# Reshaping a minibinder against a Chryseobacterium DUF6438 protein

The starting design was a helical minibinder of 74 residues, set against a DUF6438 domain-containing protein from Chryseobacterium.

Target sequence: MKNTLLIVILFSFIGCTQENPKFDKIIYKTTSCFGTCPTYYLQINSDKTFQLFAEEVFKDDFSIYGYELDSSKMGYFKGKLDDATFQNLNKKIQKISEPNYKYYNDGFITDTPTITLVIQRGGDKTCYQTNYPTDNFRIHVLNFLNKICKGTTAKGEKFKTDYKFDCY

Starting binder sequence: MSEAEELYRELERSTDDPEFSEGLRELYREFRERIEEAERSGGEDAEELIEAIEEEMLRFLRAIRARYLARRRR

This is the structural model for those sequences.
């Protein structure tokens, strides 16, 4: 009975798992830069929910003359991605075939933000960390995640949390 | 002309530092190559990918402007 029920349940879930998301959790983190780069800590879960900590957000992005913080866009936010946005994210993540731990070390580009993307699947983590994406699909994915952060903070709605984000 | 291209031209015109100009030009060329590659191979997704590359280029150009202006202030 238990083995038969387990087999039937596993068979049904096996059929459904071909359409499961490619990740359990995604973590997107940015760092400060020389200038007014926003700093975000974003976690997206497989159930389409997300949490965002916007640590420093400025009224005028990427300016050395406007270091005025925009407190209405800072703090803790949460939400749920609509189905279309989540499906688009899954498609973009599936196109990333290899981990990327590259740093752009060109002396011309210094003090640019470091971007970290962690993709968790089951017990495994894949970490991408770069200050200059070298893969067009990585650029596409990272820019997409940044837009989620900006859109979330633009609403100005916050919540209180003691949630701590995972590995960076 | 995209916002990223406008900023590149502005930076190119505003500097008299040959090393900065050379680095800026090389970075711009690298992004242009990525855009051209996306045009050749992107299919239905080409427009979205090109937009993402241009937005990323704009982010880097803004960071470079901030660093360049900070150096000149000192």
């Amino acid at each position: 009975m238990k083995n038969t029920l387990l087999i039937v349940i596993l068979f049904s879930f096996i059929g459904c798992t071909q359409e499961n998301p490619k990740f359990d959790k995604i973590i997107y983190k940015t760092t400060s830069c020389f200038g007014t780069c926003p700093t975000y800590y974003l976690q997206i879960n497989s159930d389409k929910t997300f949490q965002l900590f916007a640590e420093e957000v400025f009224k005028d992005d990427f300016s050395i003359y406007g270091y005025e913080l925009d407190s209405s866009k800072m703090g803790y936010f949460k939400g749920k991605l609509d189905d279309a946005t989540f499906q688009n994210l899954n498609k973009k993540i599936q196109k990333i075939s290899e981990p990327n731990y590259k740093y752009y070390n060109d002396g011309f580009i210094t003090d640019t933000p470091t971007i970290t993307l962690v993709i968790q699947r089951g017990g495994d983590k894949t970490c991408y960390q770069t200050n200059y994406p070298t893969d067009n699909f990585r650029i596409h994915v990272l820019n997409f995640l940044n837009k989620i952060c900006k859109g979330t903070t633009a609403k100005g709605e916050k919540f209180k949390t003691d949630y701590k984000f995972d590995c960076y | 002309m995209s916002e990223a291209e406008e900023l590149y031209r502005e930076l190119e015109r505003s500097t008299d530092d040959p090393e900065f100009s050379e680095g800026l030009r090389e970075l711009y060329r690298e992004f242009r190559e990525r855009i051209e590659e996306a045009e050749r191979s992107g299919g239905e997704d080409a427009e979205e990918l090109i937009e993402a590359i241009e937005e990323e280029m704009l982010r880097f150009l803004r960071a470079i402007r901030a660093r360049y202006l900070a150096r000149r202030r000192r």

All structures and outcomes described here were computed, and none comes from a binding measurement.

The binder's third helix made most of the contacts. Near its beginning, Glu48, Glu55 and the loop residue Asp45 formed salt bridges with target Lys92, Lys147 and Lys95 respectively, while binder Leu49 and Ala52 rested against target His140. Midway along, binder Phe60 sat among target Ile109, Thr112, Asn131, Tyr132 and Pro133. Farther on, binder Arg67 paired with target Asp111. The second helix ran alongside, touching target Phe108, Ile109, Tyr132 and Asn136.

Each candidate was built on, and compared with, the best design up to that point, called the current lead.

1. With binder Ile64 to Met in the third helix, the predicted verdict for binding was a large improvement. Isoleucine had leaned on target Phe108, whereas methionine found no lasting partner. Binder Phe20 also left target Phe108, and binder Leu27 left target Ile109. These losses do not explain the gain, though methionine generally suits a helix better than isoleucine does. This candidate became the current lead.

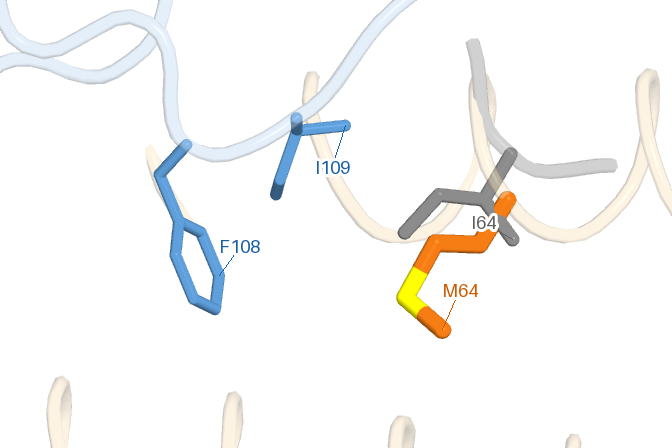
Binder Ile64 to Met, with the old side chain in gray, the new one in orange, and target Phe108 and Ile109 in blue. In every panel, a dashed line is a polar contact in that particular model; some don't hold up in repeat predictions, and the text doesn't count them.

2. Introducing Leu49 to Ile into the binder sharply lowered its predicted affinity. This residue, early in the third helix, still touched target Asn136 and His140 and added Phe137. However, binder Glu48 stopped resting on target His140, and binder Arg67 lost a hydrogen bond to target Thr110. Isoleucine branches right next to the backbone, which may have disturbed how the helix sat. Leucine stayed.

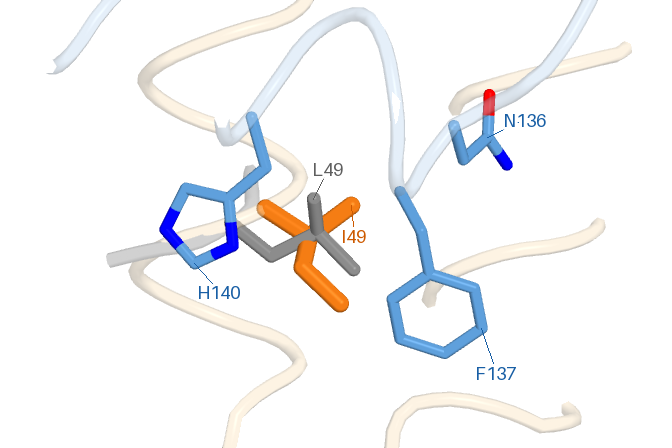
Binder Leu49 to Ile, beside target Asn136, Phe137 and His140.

3. The Ile53 to Gln variant was predicted to leave the binder less able to bind. Glutamine kept this third-helix position against target Asn136 and added a hydrogen bond to it, but binder Phe31 parted from target Tyr132, and binder Phe60 from target Pro133. The polar bond perhaps could not repay the lost nonpolar packing, and the replacement was dropped.

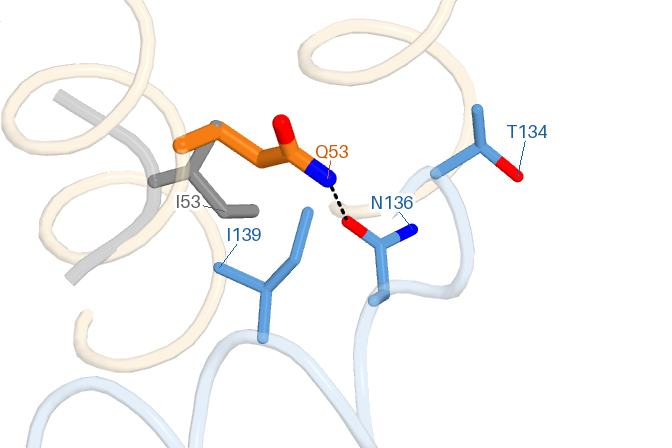
Binder Ile53 to Gln, with target Thr134, Asn136 and Ile139.

4. For Ala63 to Ile in the binder's third helix, the computed verdict was improved binding. Alanine had only grazed target Thr112. Isoleucine settled against it and reached target Cys33 and Cys37, while binder Glu30 gained contact with target Phe108. The larger hydrophobic side chain probably filled space that a methyl group had left open. It was carried forward.

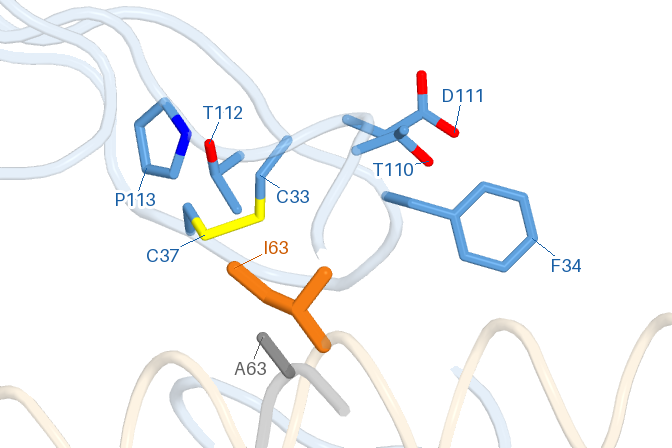
Binder Ala63 to Ile, among target residues including Cys33, Cys37 and Thr112.

5. Introducing Arg59 to Gln kept the binder's predicted affinity about where it was. This third-helix side chain traded target Phe62 for Cys37. Binder Glu56 gained contact with target Pro133 and Ile139, and binder Arg73 with target Tyr65, but binder Phe60 lost target Pro133. Gains and losses may have cancelled, and the current lead stood.

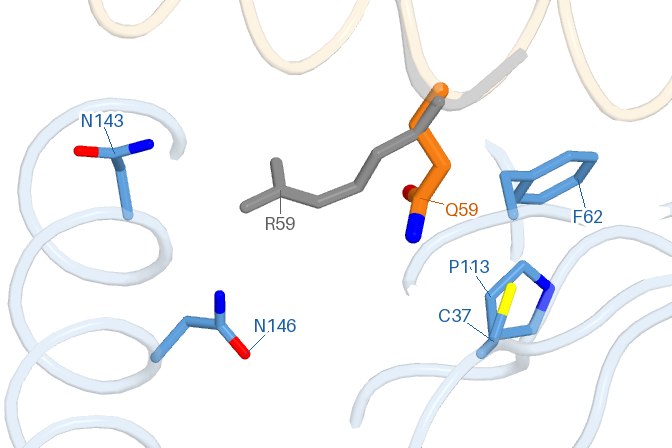
Binder Arg59 to Gln, near target Cys37, Phe62 and Asn143.

6. The Glu56 to Asp variant was expected to bind about as well as the current lead. From the middle of the third helix, glutamate had merely brushed target Pro133, and the shorter aspartate skimmed both Pro133 and Ile139. Neither acid seemed to offer much to those nonpolar side chains, and the replacement was not kept.

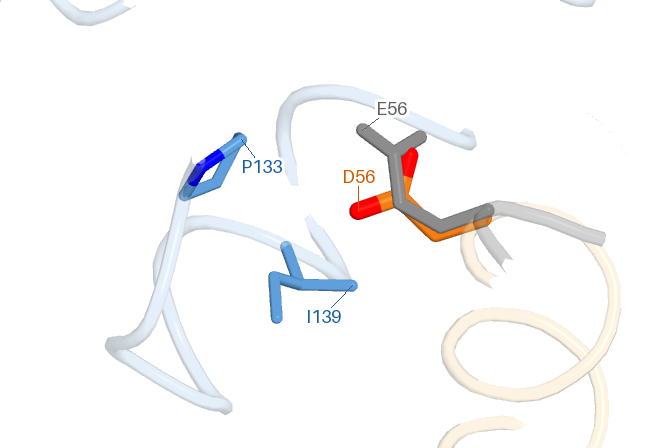
Binder Glu56 to Asp, with target Pro133 and Ile139.

7. With binder Met64 to Leu, the prediction was essentially no change in binding. In the current lead, methionine now lay against target Ile109. Leucine touched target Phe108 instead, as did binder Phe20, while binder Glu26, Leu27 and Glu30 came away from that ring. Like methionine, leucine has no branch next to the backbone, which might explain why both served here. Methionine remained.

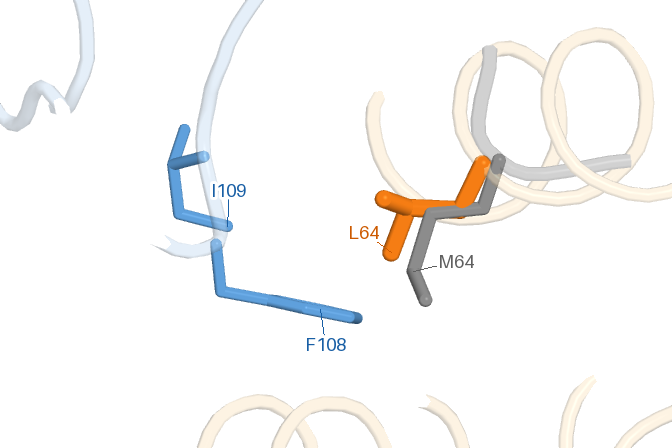
Binder Met64 to Leu, beside target Phe108 and Ile109.

8. Introducing Leu49 to Met into the binder raised its modelled affinity. Methionine held on to target Asn136 and His140 and added Phe137, while binder Asp45 met target His140 and binder Ile53 met target Asn136. Isoleucine had also reached Phe137 and fared badly, so that contact alone was not the explanation. A flexible, unbranched chain probably got there without unsettling its neighbours. This became the current lead.

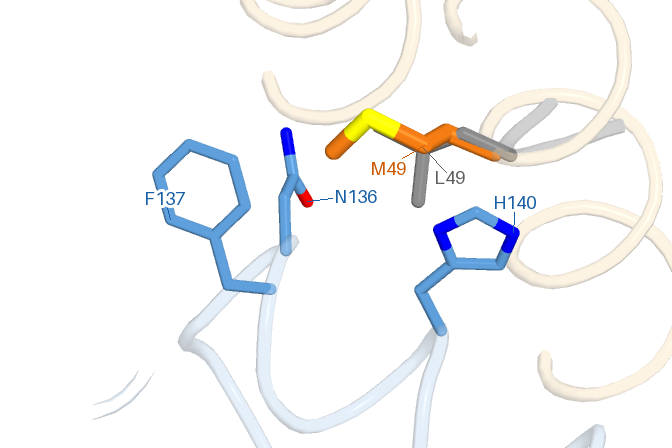
Binder Leu49 to Met, with target Asn136, Phe137 and His140.

9. The Phe60 to Tyr variant was predicted to leave the binder about as able to bind as before. The ring stayed against target Ile109, Thr112 and Tyr132, and tyrosine added a hydrogen bond to the backbone of target Asn131. Its contact with target Pro133 disappeared, as did the packing of binder Glu30 on target Tyr132, possibly offsetting the new bond. The current lead was unchanged.

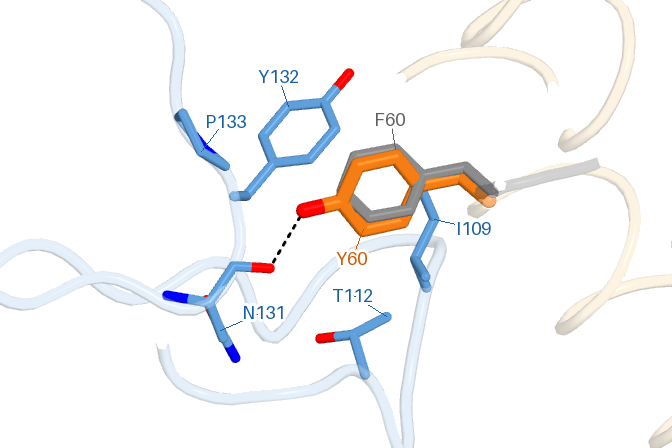
Binder Phe60 to Tyr, amid target Ile109, Thr112, Asn131, Tyr132 and Pro133.

10. For Ser41 to Arg in the binder's second helix, the computed verdict on binding was no real change. Serine had made no consistent contact, whereas arginine was long enough to lie against target Phe137. That touch may have been worth little more than the cost of pinning down a mobile side chain. The candidate was set aside.

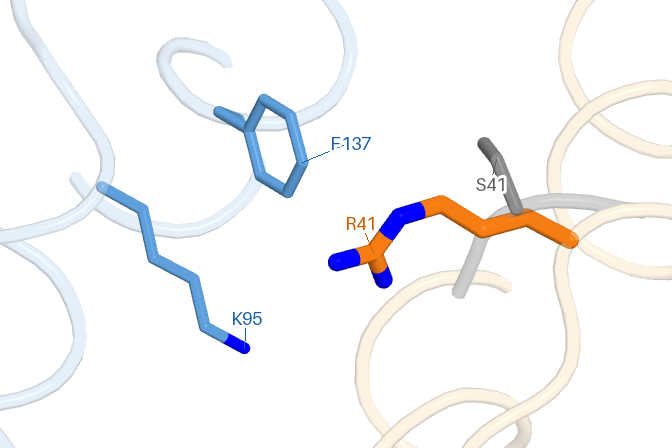
Binder Ser41 to Arg, near target Lys95 and Phe137.

11. Introducing Arg34 to Asn left the binder's expected affinity much the same. From the second helix, arginine had touched target Tyr132 and Thr134 and hydrogen-bonded to the tyrosine. Asparagine gave these up, but kept a backbone hydrogen bond to target Asn136 and nestled against that residue. The long side chain thus appeared dispensable, although the current lead retained it.

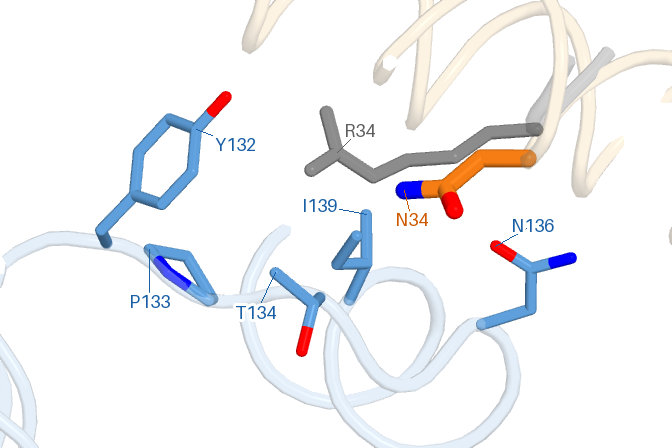
Binder Arg34 to Asn, with target Tyr132, Thr134 and Asn136.

12. The Phe31 to Tyr variant was modelled as binding about equally well. Either ring lay against target Tyr132 from the second helix, and the added hydroxyl found no hydrogen-bond partner on the target. A salt bridge appeared between binder Glu44 and target Lys91 without evident benefit, so the current lead held.

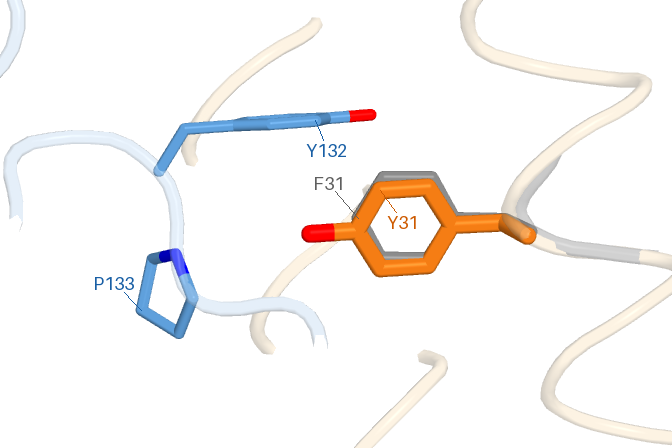
Binder Phe31 to Tyr, beside target Tyr132 and Pro133.

13. With binder Glu48 to His, the predicted verdict was severely impaired binding. Early in the third helix, glutamate had formed a salt bridge with target Lys92 and both touched and hydrogen-bonded to target His140. Histidine made no stable contact, and binder Leu27 and Glu30 also lost target Phe108. A mostly neutral ring cannot replace a negative charge, and the distant losses suggest that the acid helped position the whole binder. Glutamate stayed.

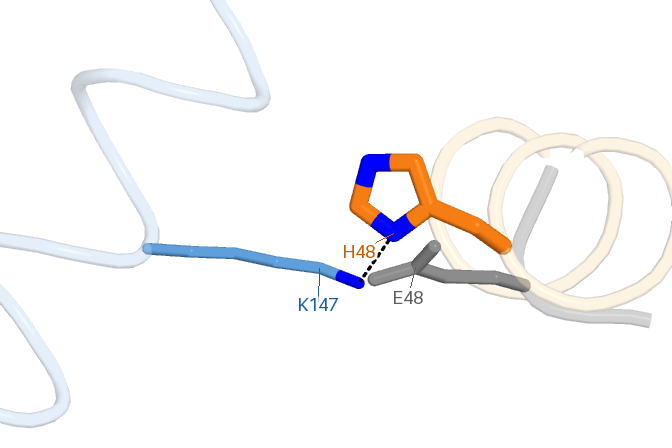
Binder Glu48 to His, with the old binder laid onto the new pose and target Lys147 drawn.

14. Introducing Glu26 to Arg, Leu27 to Phe, Ala52 to Gly and Ile63 to Arg together greatly lowered the binder's predicted affinity. Binder Glu26 and Leu27 had lain against target Phe108, Ala52 against target His140 and Asn143, and Ile63 against target Cys33 and Thr112. No reliable bound arrangement emerged, so the new contacts were unknown. A charge at position 63 or a helix-loosening glycine could have hurt, but no single replacement could be blamed. All were discarded.

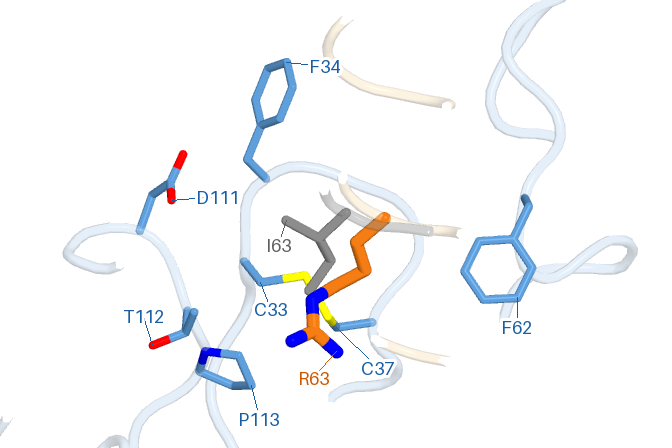
Binder Ile63 to Arg, with target residues including Cys33, Cys37 and Thr112.

15. The Ala52 to Gln variant was predicted to leave the binder far less able to bind. Like alanine, glutamine touched target His140 and Asn143, and it added a backbone hydrogen bond to the latter. Other hydrogen bonds appeared too, but binder Asp45 lost target His140, and binder Glu55 lost its bond to target Asn143. The contacts alone do not explain so large a drop, though the helix may lie too close here for a long side chain. Alanine was retained.

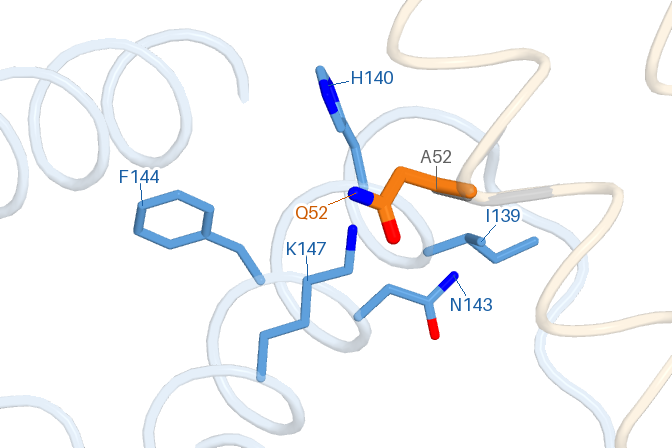
Binder Ala52 to Gln, near target His140, Asn143 and Lys147.

16. When Phe31 to Tyr, Ser41 to Arg, Glu56 to Leu and Phe60 to Tyr entered the binder together, the computed verdict was improved binding. Leu56 rested on target Pro133 and Ile139, where glutamate had scarcely made contact. Binder Tyr31 and Tyr60 kept their ring contacts and hydrogen-bonded to the target backbone at Pro133 and Asn131 respectively, while binder Arg41 reached target Phe137. Leucine suits that nonpolar patch, and the other three replacements had each been neutral alone. Yet leucine was never tried by itself, so the gain may have needed the combination. All four were carried forward.

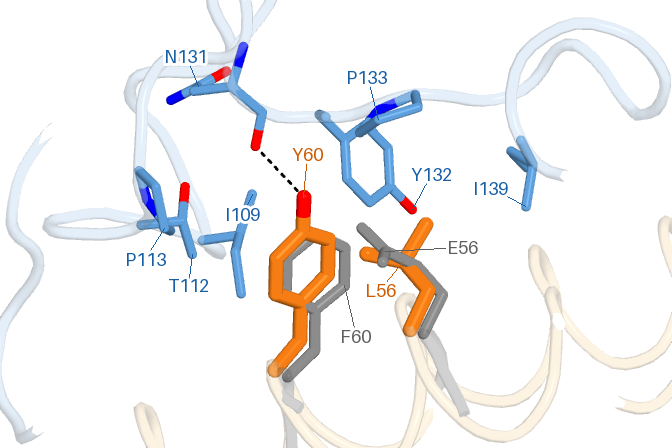
Binder Phe60 to Tyr and Glu56 to Leu, with target Asn131, Tyr132, Pro133 and Ile139.

17. Introducing Glu26 to Asn, Leu27 to Val, Glu55 to Arg and Arg62 to Gly roughly preserved the binder's predicted affinity. Both smaller second-helix residues still touched target Phe108. Binder Arg55 kept the hydrogen bond to target Asn143, but lost the salt bridge to target Lys147 and sat near the like-charged Lys150. Glycine largely let go of target Phe62, which binder Arg55 and Leu58 now met, and binder Arg59 paired with target Asp61. These exchanges may have balanced out, and none was adopted.

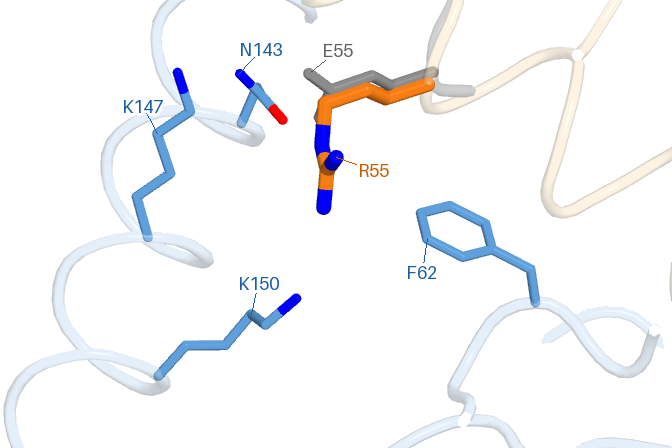
Binder Glu55 to Arg, with target Phe62, Asn143, Lys147 and Lys150.

18. The variant combining Gly23 to Gln, Arg34 to Asn, Met49 to Phe and Arg67 to Gln was expected to bind less well. Binder Gln23 made fuller contact with target Phe108, and binder Asn34 hydrogen-bonded to the backbone of target Pro133. However, position 49 lost target Asn136, position 67 lost its salt bridge to target Asp111, and binder Glu48 lost its bridge to target Lys92. The broken charge pairs are a plausible cause, though the replacements' effects could not be separated. The current lead stayed.

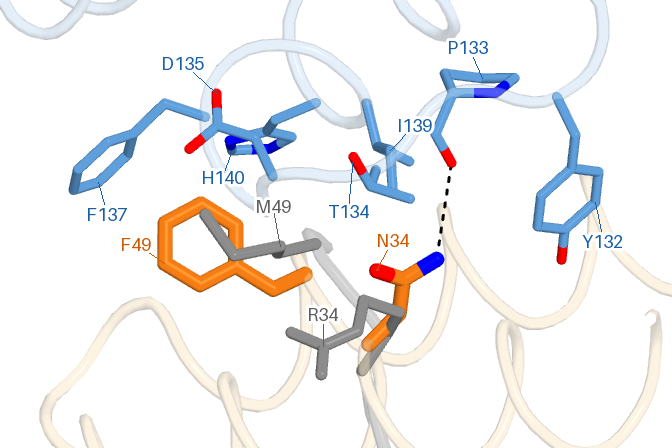
Binder Arg34 to Asn and Met49 to Phe, with target Pro133, Thr134, Phe137 and His140.

The best design overall was candidate 16, whose predicted binding was far better than the starting design's and whose interface was modelled with confidence. It carried Phe31 to Tyr, Ser41 to Arg, Leu49 to Met, Glu56 to Leu, Phe60 to Tyr, Ala63 to Ile and Ile64 to Met.

Final binder sequence: MSEAEELYRELERSTDDPEFSEGLRELYREYRERIEEAERRGGEDAEEMIEAIEELMLRYLRIMRARYLARRRR

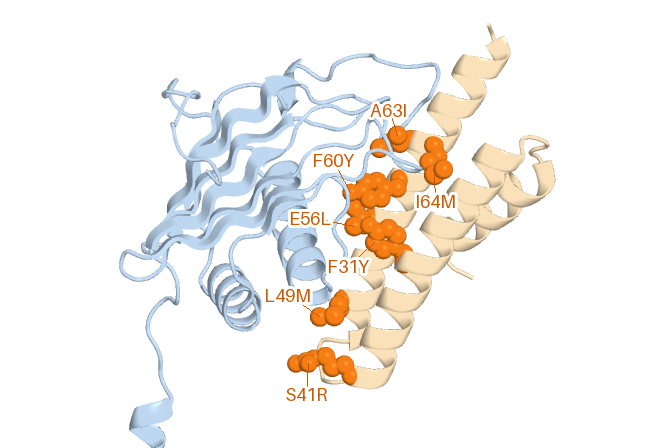
The final complex, with the target in pale blue, the binder in pale orange, and side chains that differ from the start as orange spheres.

Against this target, the predictions favor a binder whose third helix offers a nonpolar face with charge pairs toward both ends. That means flexible methionine at binder position 49 beside target Phe137 and His140, small alanine at 52, an aromatic ring at 60 against target Ile109 and Tyr132, and hydrophobic isoleucine at 63 against target Cys33 and Thr112. Position 64 does well with methionine or leucine. Leucine at 56, tyrosines at 31 and 60 that bond to the target backbone, and arginine at 41 are favored as a group.

Among the charges, binder Glu48, facing target Lys92 and His140, has the clearest support. Binder Arg67, opposite target Asp111, also looks worth keeping, though it was never changed alone. The predictions argue against isoleucine at 49 or 64, glutamine at 52 or 53, and histidine at 48. They also give little reason to chase an extra contact or hydrogen bond when it costs the packing around it.